# A nanobody against a CUB domain of CUB and sushi domain-containing protein 1

One aspartate stands out among the isoleucines, glycines and glutamines of this binding site, an acidic group on a largely uncharged surface. It belongs to the target, a CUB domain of human CUB and sushi domain-containing protein 1. The binder is a nanobody.

Target sequence: CGGLVQGPNGTIESPGFPHGYPNYANCTWIIITGERNRIQLSFHTFALEEDFDILSVYDGQPQQGNLKVRLSGFQLPSSIVSTGSILTLWFTTDFAVSAQGFKALYEVL

Starting nanobody: QVQLQESGGGLVQAGGSLRLSCAVSGITLDDYFMYWYRQAPGKQRELVAIILFLDKTFYADSAKGRFTISRDNTKNTVYLQMDNLKPEDTAVYYCNAADNDDDYWGQGTQVTVSS

Folding the sequences together gives this model.
């Protein structure tokens, strides 16, 4: 799961969406849109077990200084805007309880 | 000042192997996405592989299973091991270091695969 995501727009889904994500998932998506543009990430669906299953969003590389937000729970998150043409998503789940997962959309601004 | 220098290209027969090196100065490898791109004559530059913080790697479909990107932080060098080379792998290979603010390129190294 995870991978390189290229192009000016697209969608990203958790593994198993919409039927539930697996335990011990560790997926990384790197969104690269090219040129000097910004990326808007929004969510069509979001349902993760709160505090156990986390979607982390990084502005650029997945380093502590680039972390914008750590998402979990069953509320649809607000959109996220990068400072440039690279956005990284890191999805981890533990050994317990699964949920529907997420479906995210990105587009260049 | 930042410099990226590729080496290791050359002429090789189909089925052979080459190891490309990208020597980096002026930046720390952990702060950037390190890429290999290639560009064949008359074609657009295409991504081959990425290595990032904690040695997480990603490959284009054309490279999966044949190419391996790696790095050595003590030498500040990124590598591309290319195995089972095919004539369609013939291109100039470029090393690239980028983040949301900076975008640095090497001069490229020619790889030619004969049939």

Numbering runs sequentially along each chain and follows no antibody scheme. Every structure and effect on binding here is computed from a modelled interface, not measured. Each mutant makes one change to the running best and is compared with it.

## Asn100Ser

Asn100Ser renders the binder less potent in the prediction. In CDR3, Asn100 hydrogen-bonds to the target's Asp59 and to the backbone of its Ser85 and Ile86, while resting against Gly84. The mutant cannot be placed with confidence, perhaps because serine is too short to span these partners. Asn100 stays.

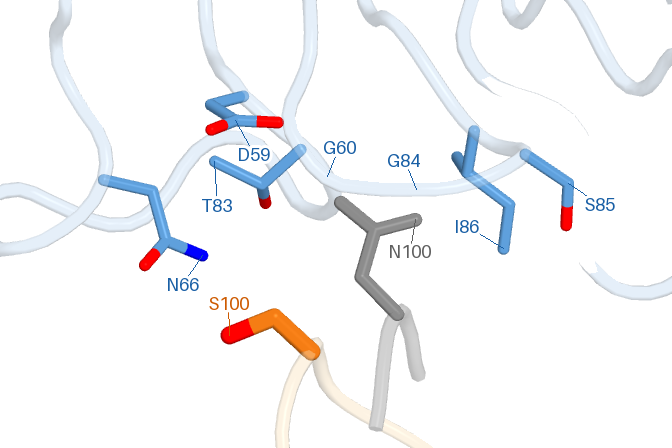
Asn100Ser near target Asp59, Gly84, Ser85 and Ile86, with the old side chain gray, the new one orange and target residues blue. Dashes in these pictures mark polar contacts in a single prediction; some don't hold up in repeat predictions, and the text doesn't count them.

## Phe33Val

Checked in silico, Phe33Val looks like an upgrade. The CDR1 phenylalanine lies across target Ile30, Gly60, Gln61, Pro62 and Ile86, whereas valine touches only Gln61 and Ile86. The binder's Asp30 gains a backbone hydrogen bond to target Gln61, although its Phe58 leaves target Thr28. The smaller side chain may let CDR1 settle closer. Val33 is carried forward.

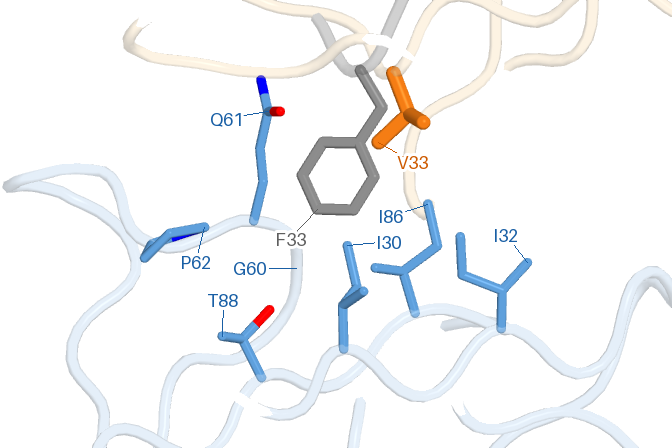
Phe33Val with target Ile30, Gly60, Gln61, Pro62 and Ile86.

## Asn100Ser

Set against the new running best, Asn100Ser is predicted to underperform it by a wide margin. Asn100 has the same hydrogen bonds as before and now nestles against target Thr83, Gly84 and Ile86. Serine again leaves the binding geometry uncertain, so Val33 does not appear to make the amide dispensable.

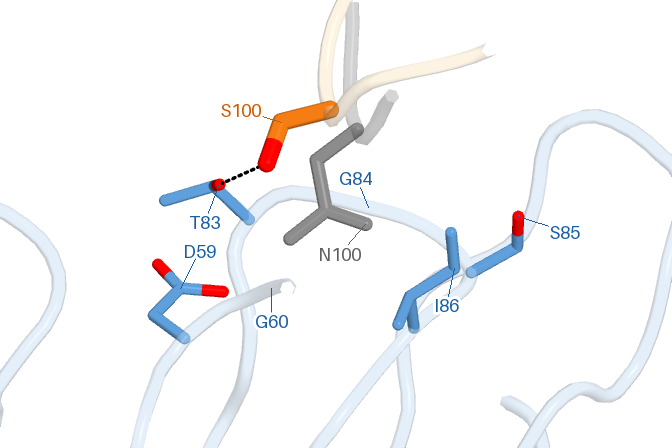
Asn100Ser with target Asp59, Thr83, Gly84, Ser85 and Ile86.

## Phe53Tyr

The short version for Phe53Tyr: likely no change in binding. This CDR2 residue makes a backbone hydrogen bond to target Gln61 and leans on Gln63. Tyrosine preserves both and adds contact with Pro62, but its hydroxyl finds no hydrogen-bonding partner on the target. Phe53 is retained.

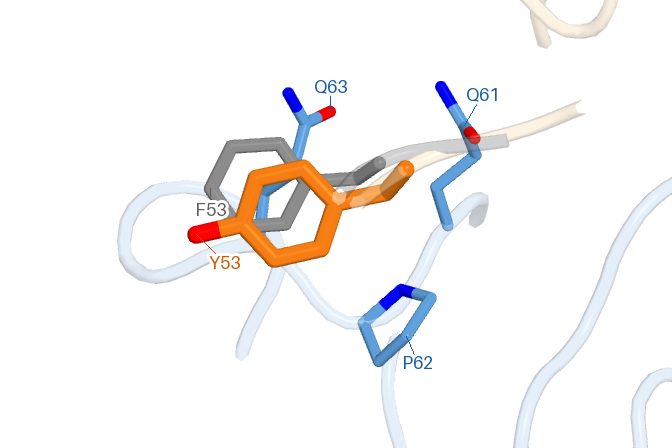
Phe53Tyr beside target Gln61, Pro62 and Gln63.

## Leu52Phe

With Leu52Phe, modelled binding rises. Leucine at this CDR2 position touches target Ile30 and Gln61, while phenylalanine meets Ile30 and Leu4, a more hydrophobic pairing that plausibly suits a ring.

Neighbouring contacts shift as well. The binder's Val33 reaches target Ile32, and its Phe53 trades target Gln63 for Thr28 and Ile30. Binder Ile50 and Phe58 lose target Leu4 and Gly3, respectively. Phe52 joins the running best.

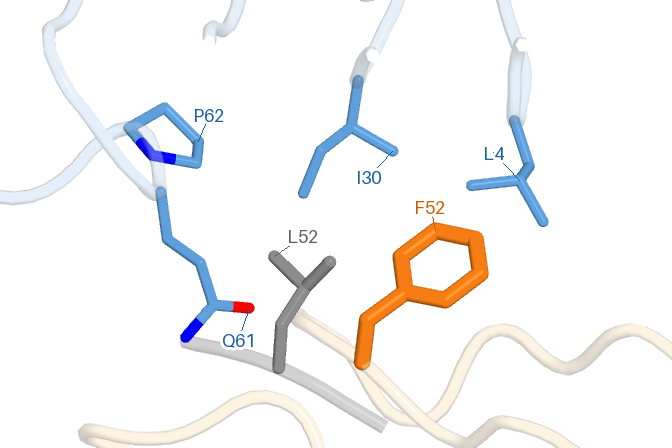
Leu52Phe among target Leu4, Ile30, Gln61 and Pro62.

## Phe53Tyr

The Phe53Tyr variant of this binder loses a great deal of predicted affinity. Phe53 now lies against target Thr28, Ile30 and Pro62. Tyrosine keeps the backbone bond to Gln61 but sits by Pro62 and Gln63, and the binder's Val33 loses target Ile32. A hydroxyl tolerated beside glutamine may be unwelcome once the ring faces Ile30. The change is dropped.

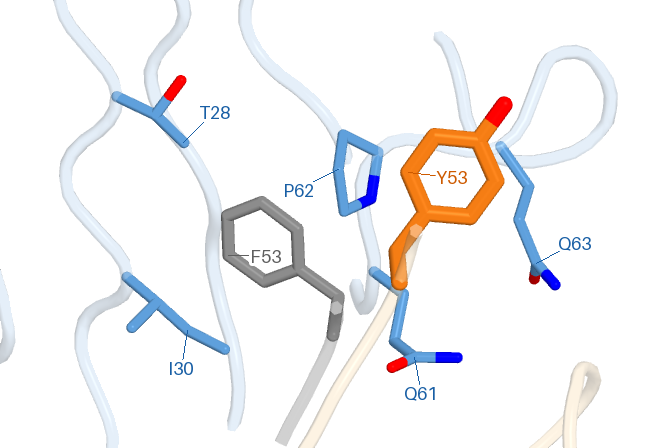
Phe53Tyr with target Thr28, Ile30, Gln61, Pro62 and Gln63.

## Phe58Met

Phe58Met renders the binder far less potent, by computation. In CDR2, Phe58 covers target Leu4 and Gln6, whereas methionine lies on Gly3 and Leu4. The binder's Phe53 also parts from target Thr28 and Ile30, as in the previous mutant. The cost may therefore lie in disturbing this particular arrangement more than in methionine itself. Phe58 remains.

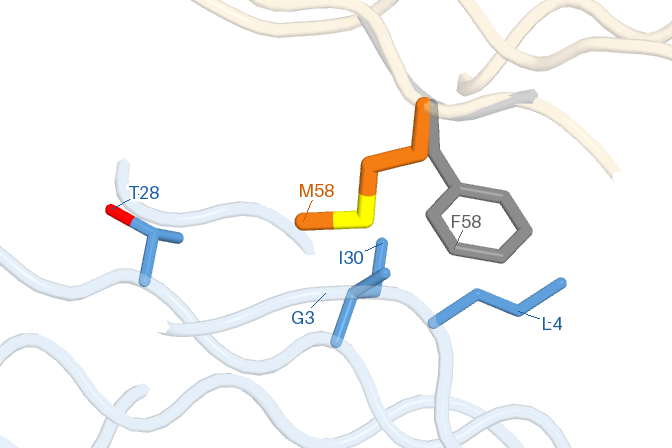
Phe58Met near target Gly3, Leu4, Thr28 and Ile30, with the old binder laid onto the new pose.

## Tyr35Met

In silico, Tyr35Met comes out as an upgrade. Both side chains at this CDR1 position touch target Ile32, so the contact differences lie elsewhere. The binder's framework Leu47 gains target Leu4 and Gln6, and its Ile50 gains target Ile30. In exchange, binder Val33 gives up target Ile32, and binder Phe53 gives up target Thr28 and Ile30.

A slim, flexible methionine may let the surrounding hydrophobic residues close onto the target's strands. Met35 is carried forward.

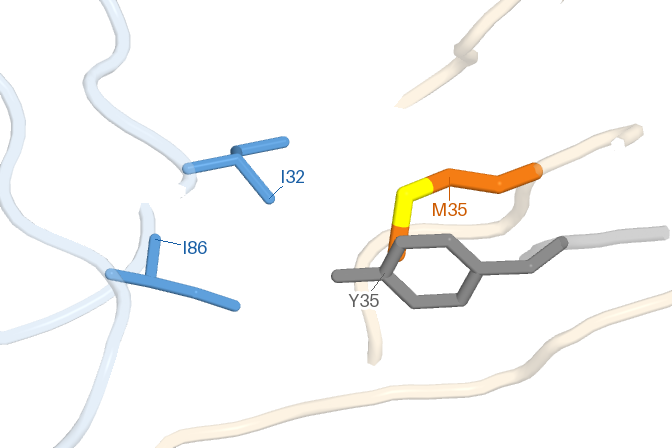
Tyr35Met beside target Ile32 and Ile86.

## Phe58Ile

Phe58Ile is predicted to underperform the running best. Phe58 now spans target Gly3, Leu4 and Ile30, and isoleucine reaches only Gly3 and Leu4. The binder's Met35 loses target Ile32, and its Ile50 exchanges target Ile30 and Ile32 for Leu4. A short, branched side chain seems to lack the reach for this arrangement, and it is not kept.

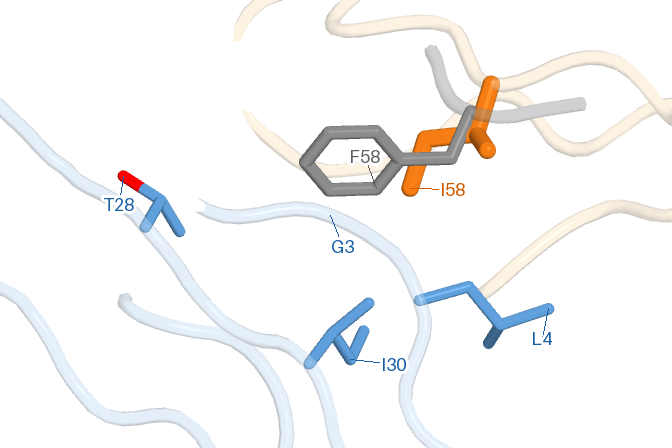
Phe58Ile with target Gly3, Leu4, Thr28 and Ile30.

## Asn100Tyr

For Asn100Tyr, the short version is that binding is likely much worse. Tyrosine lies against target Asp59 and Asn66 and hydrogen-bonds to the latter, abandoning asparagine's bonds to Asp59, Ser85 and Ile86. The ring is probably too large for the amide's niche.

Binder Asp31 and Tyr32 gain backbone bonds to target Gln61, and binder Val33 gains target Ile30, but the binder's Met35 and Ile50 lose target Ile32 and Ile30, respectively. Asn100 stays.

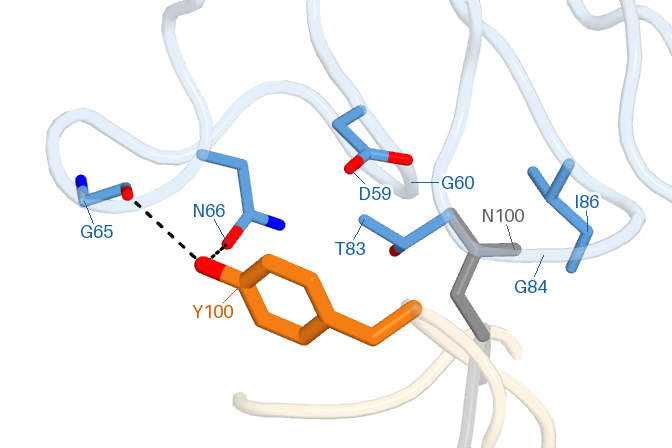
Asn100Tyr among target Asp59, Asn66, Thr83, Gly84 and Ile86.

## Phe53Tyr

With Phe53Tyr on the Met35 background, modelled binding holds steady. Phe53 sits by target Pro62 and Gln63, away from Ile30. Tyrosine keeps these contacts and the backbone bond to Gln61, and also brushes against Gln61. The hydroxyl again seems harmless when the ring faces this polar loop. The running best is unchanged.

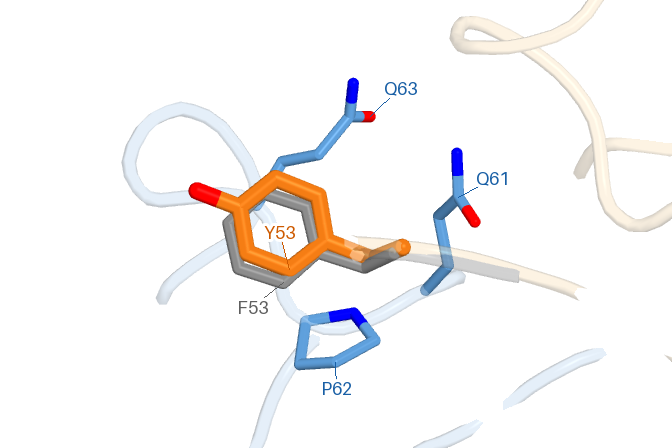
Phe53Tyr against target Gln61, Pro62 and Gln63.

## Phe52Arg

The Phe52Arg variant suffers a large loss of predicted affinity. Phe52 here rests on target Thr28, Ile30, Gln61 and Pro62, and with arginine no reliable placement of the binder emerges. This patch offers no acidic partner, so burying a positive charge there is probably costly. Phe52 is retained.

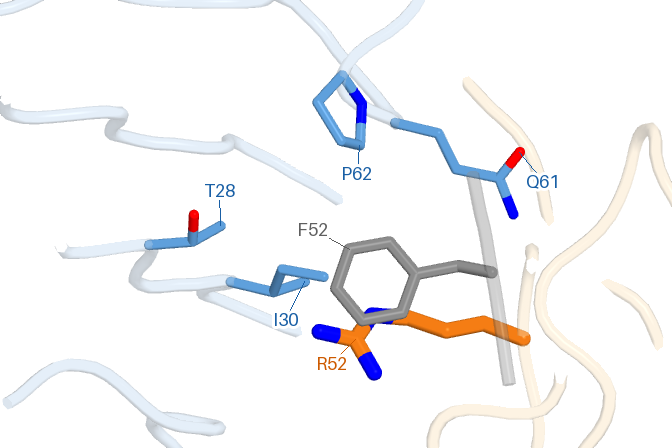
Phe52Arg with target Thr28, Ile30, Gln61 and Pro62.

## Phe53Gly

Phe53Gly leaves the binder neither more nor less potent in the model. Removing the ring forfeits contact with target Pro62 and Gln63, but the backbone bond to Gln61 survives. Binder Asp31 gains its own backbone bond to that glutamine and binder Val33 reaches target Ile30, while binder Phe52 loses Gln61. In this arrangement the ring appears dispensable, though with no gain the change is not adopted.

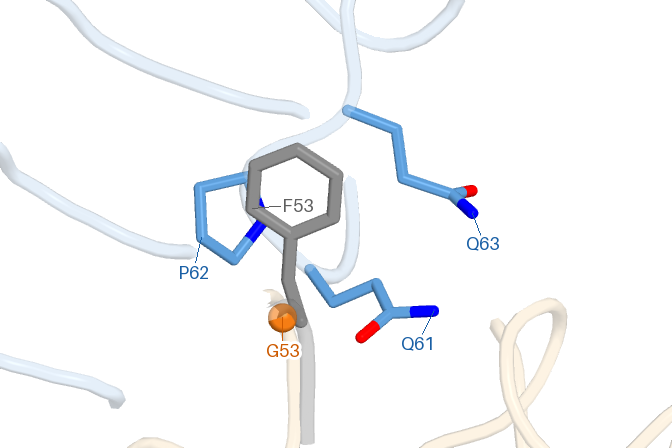
Phe53Gly beside target Gln61, Pro62 and Gln63.

## Tyr32His

Checked computationally, Tyr32His looks like a downgrade. Either side chain at this CDR1 position only grazes target Gln61. Binder Phe53 gains contact with that glutamine as Phe52 loses it, binder Ile50 leaves target Ile32, and binder Asn100 adds a hydrogen bond to target Thr83. These scattered shifts do not clearly explain the result. Tyr32 stays.

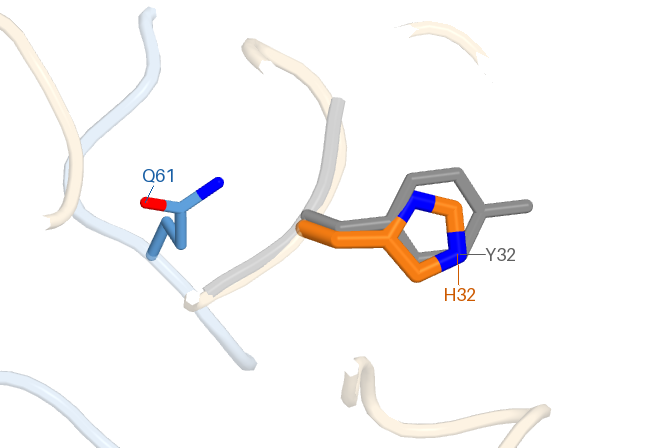
Tyr32His near target Gln61.

## Asn100Leu

Against the running best, Asn100Leu is predicted to fall far short. Leucine is close to asparagine in size and shape, but its side chain cannot hydrogen-bond to target Asp59 or the backbone of Ser85 and Ile86. The mutant has no dependable modelled position on the target. Taken with serine and tyrosine, this suggests that the niche needs both the right size and the right polarity. Asn100 remains.

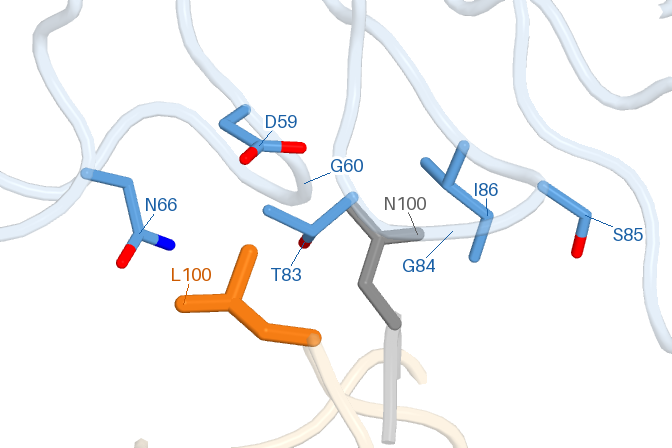
Asn100Leu with target Asp59, Thr83, Gly84, Ser85 and Ile86.

## Phe58Met

In short, Phe58Met here means likely better binding. Methionine retains phenylalanine's contacts with target Gly3, Leu4 and Ile30 and adds Thr28. Its unbranched chain may supply the reach that isoleucine lacks.

The same change is strongly unfavorable in the earlier prediction, where the only sequence difference is Tyr35 in place of Met35. Position 35 thus appears to govern what fits at position 58. Met58 is carried forward.

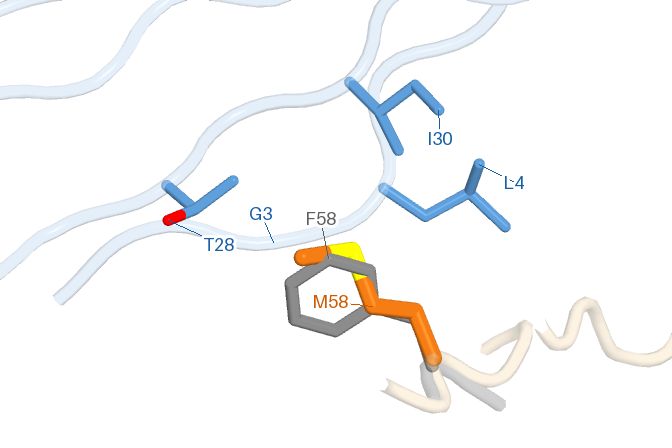
Phe58Met across target Gly3, Leu4, Thr28 and Ile30.

## Tyr59Phe

With Tyr59Phe, computed binding stays level. Either ring at this CDR2 position makes only glancing contact with target Leu4, so the hydroxyl probably contributes little to the interface. Tyr59 is retained.

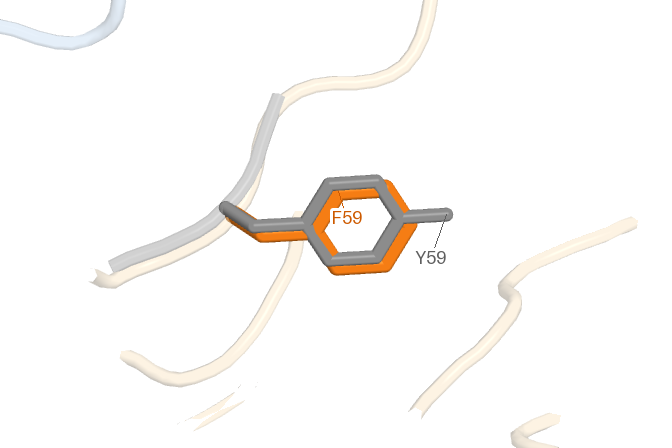
Tyr59Phe, with no target residue close enough to be drawn.

## What the target wants from a binder

The best design overall is Phe33Val + Tyr35Met + Leu52Phe + Phe58Met. It is predicted to bind far better than the starting nanobody, and its interface is modelled with confidence.

Final nanobody: QVQLQESGGGLVQAGGSLRLSCAVSGITLDDYVMMWYRQAPGKQRELVAIIFFLDKTMYADSAKGRFTISRDNTKNTVYLQMDNLKPEDTAVYYCNAADNDDDYWGQGTQVTVSS

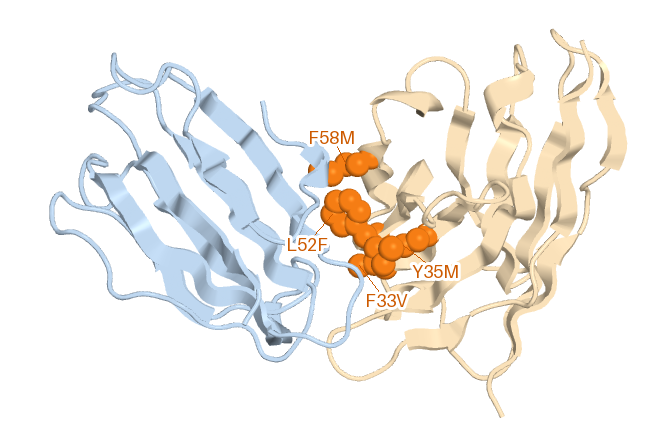
The whole final complex, with the target pale blue, the binder pale orange and side chains that differ from the start as orange spheres.

The predictions favor asparagine at binder position 100, where a compact amide links target Asp59 to the backbone of Ser85 and Ile86. Shorter, bulkier and nonpolar replacements all fare worse.

Across the target's Leu4, Ile30 and Ile32, they favor well-fitted hydrophobic side chains. Binder Met35, Leu47 and Ile50 cover Ile32, and binder Phe52 lies on Ile30 and Pro62. Methionine at position 58 extends from target Gly3 to Ile30, but is favored only alongside Met35. Position 33 prefers a small valine to a ring.

The target's Gln61 and Gln63 are held through backbone hydrogen bonds, with binder Asp30 reaching both and Phe53 reaching Gln61. Position 53 is tolerant as long as it faces this loop, and position 59 accepts either ring tried. The predictions argue against arginine at 52, isoleucine at 58, histidine at 32, and a hydroxyl at 53 when that ring faces the target's Ile30.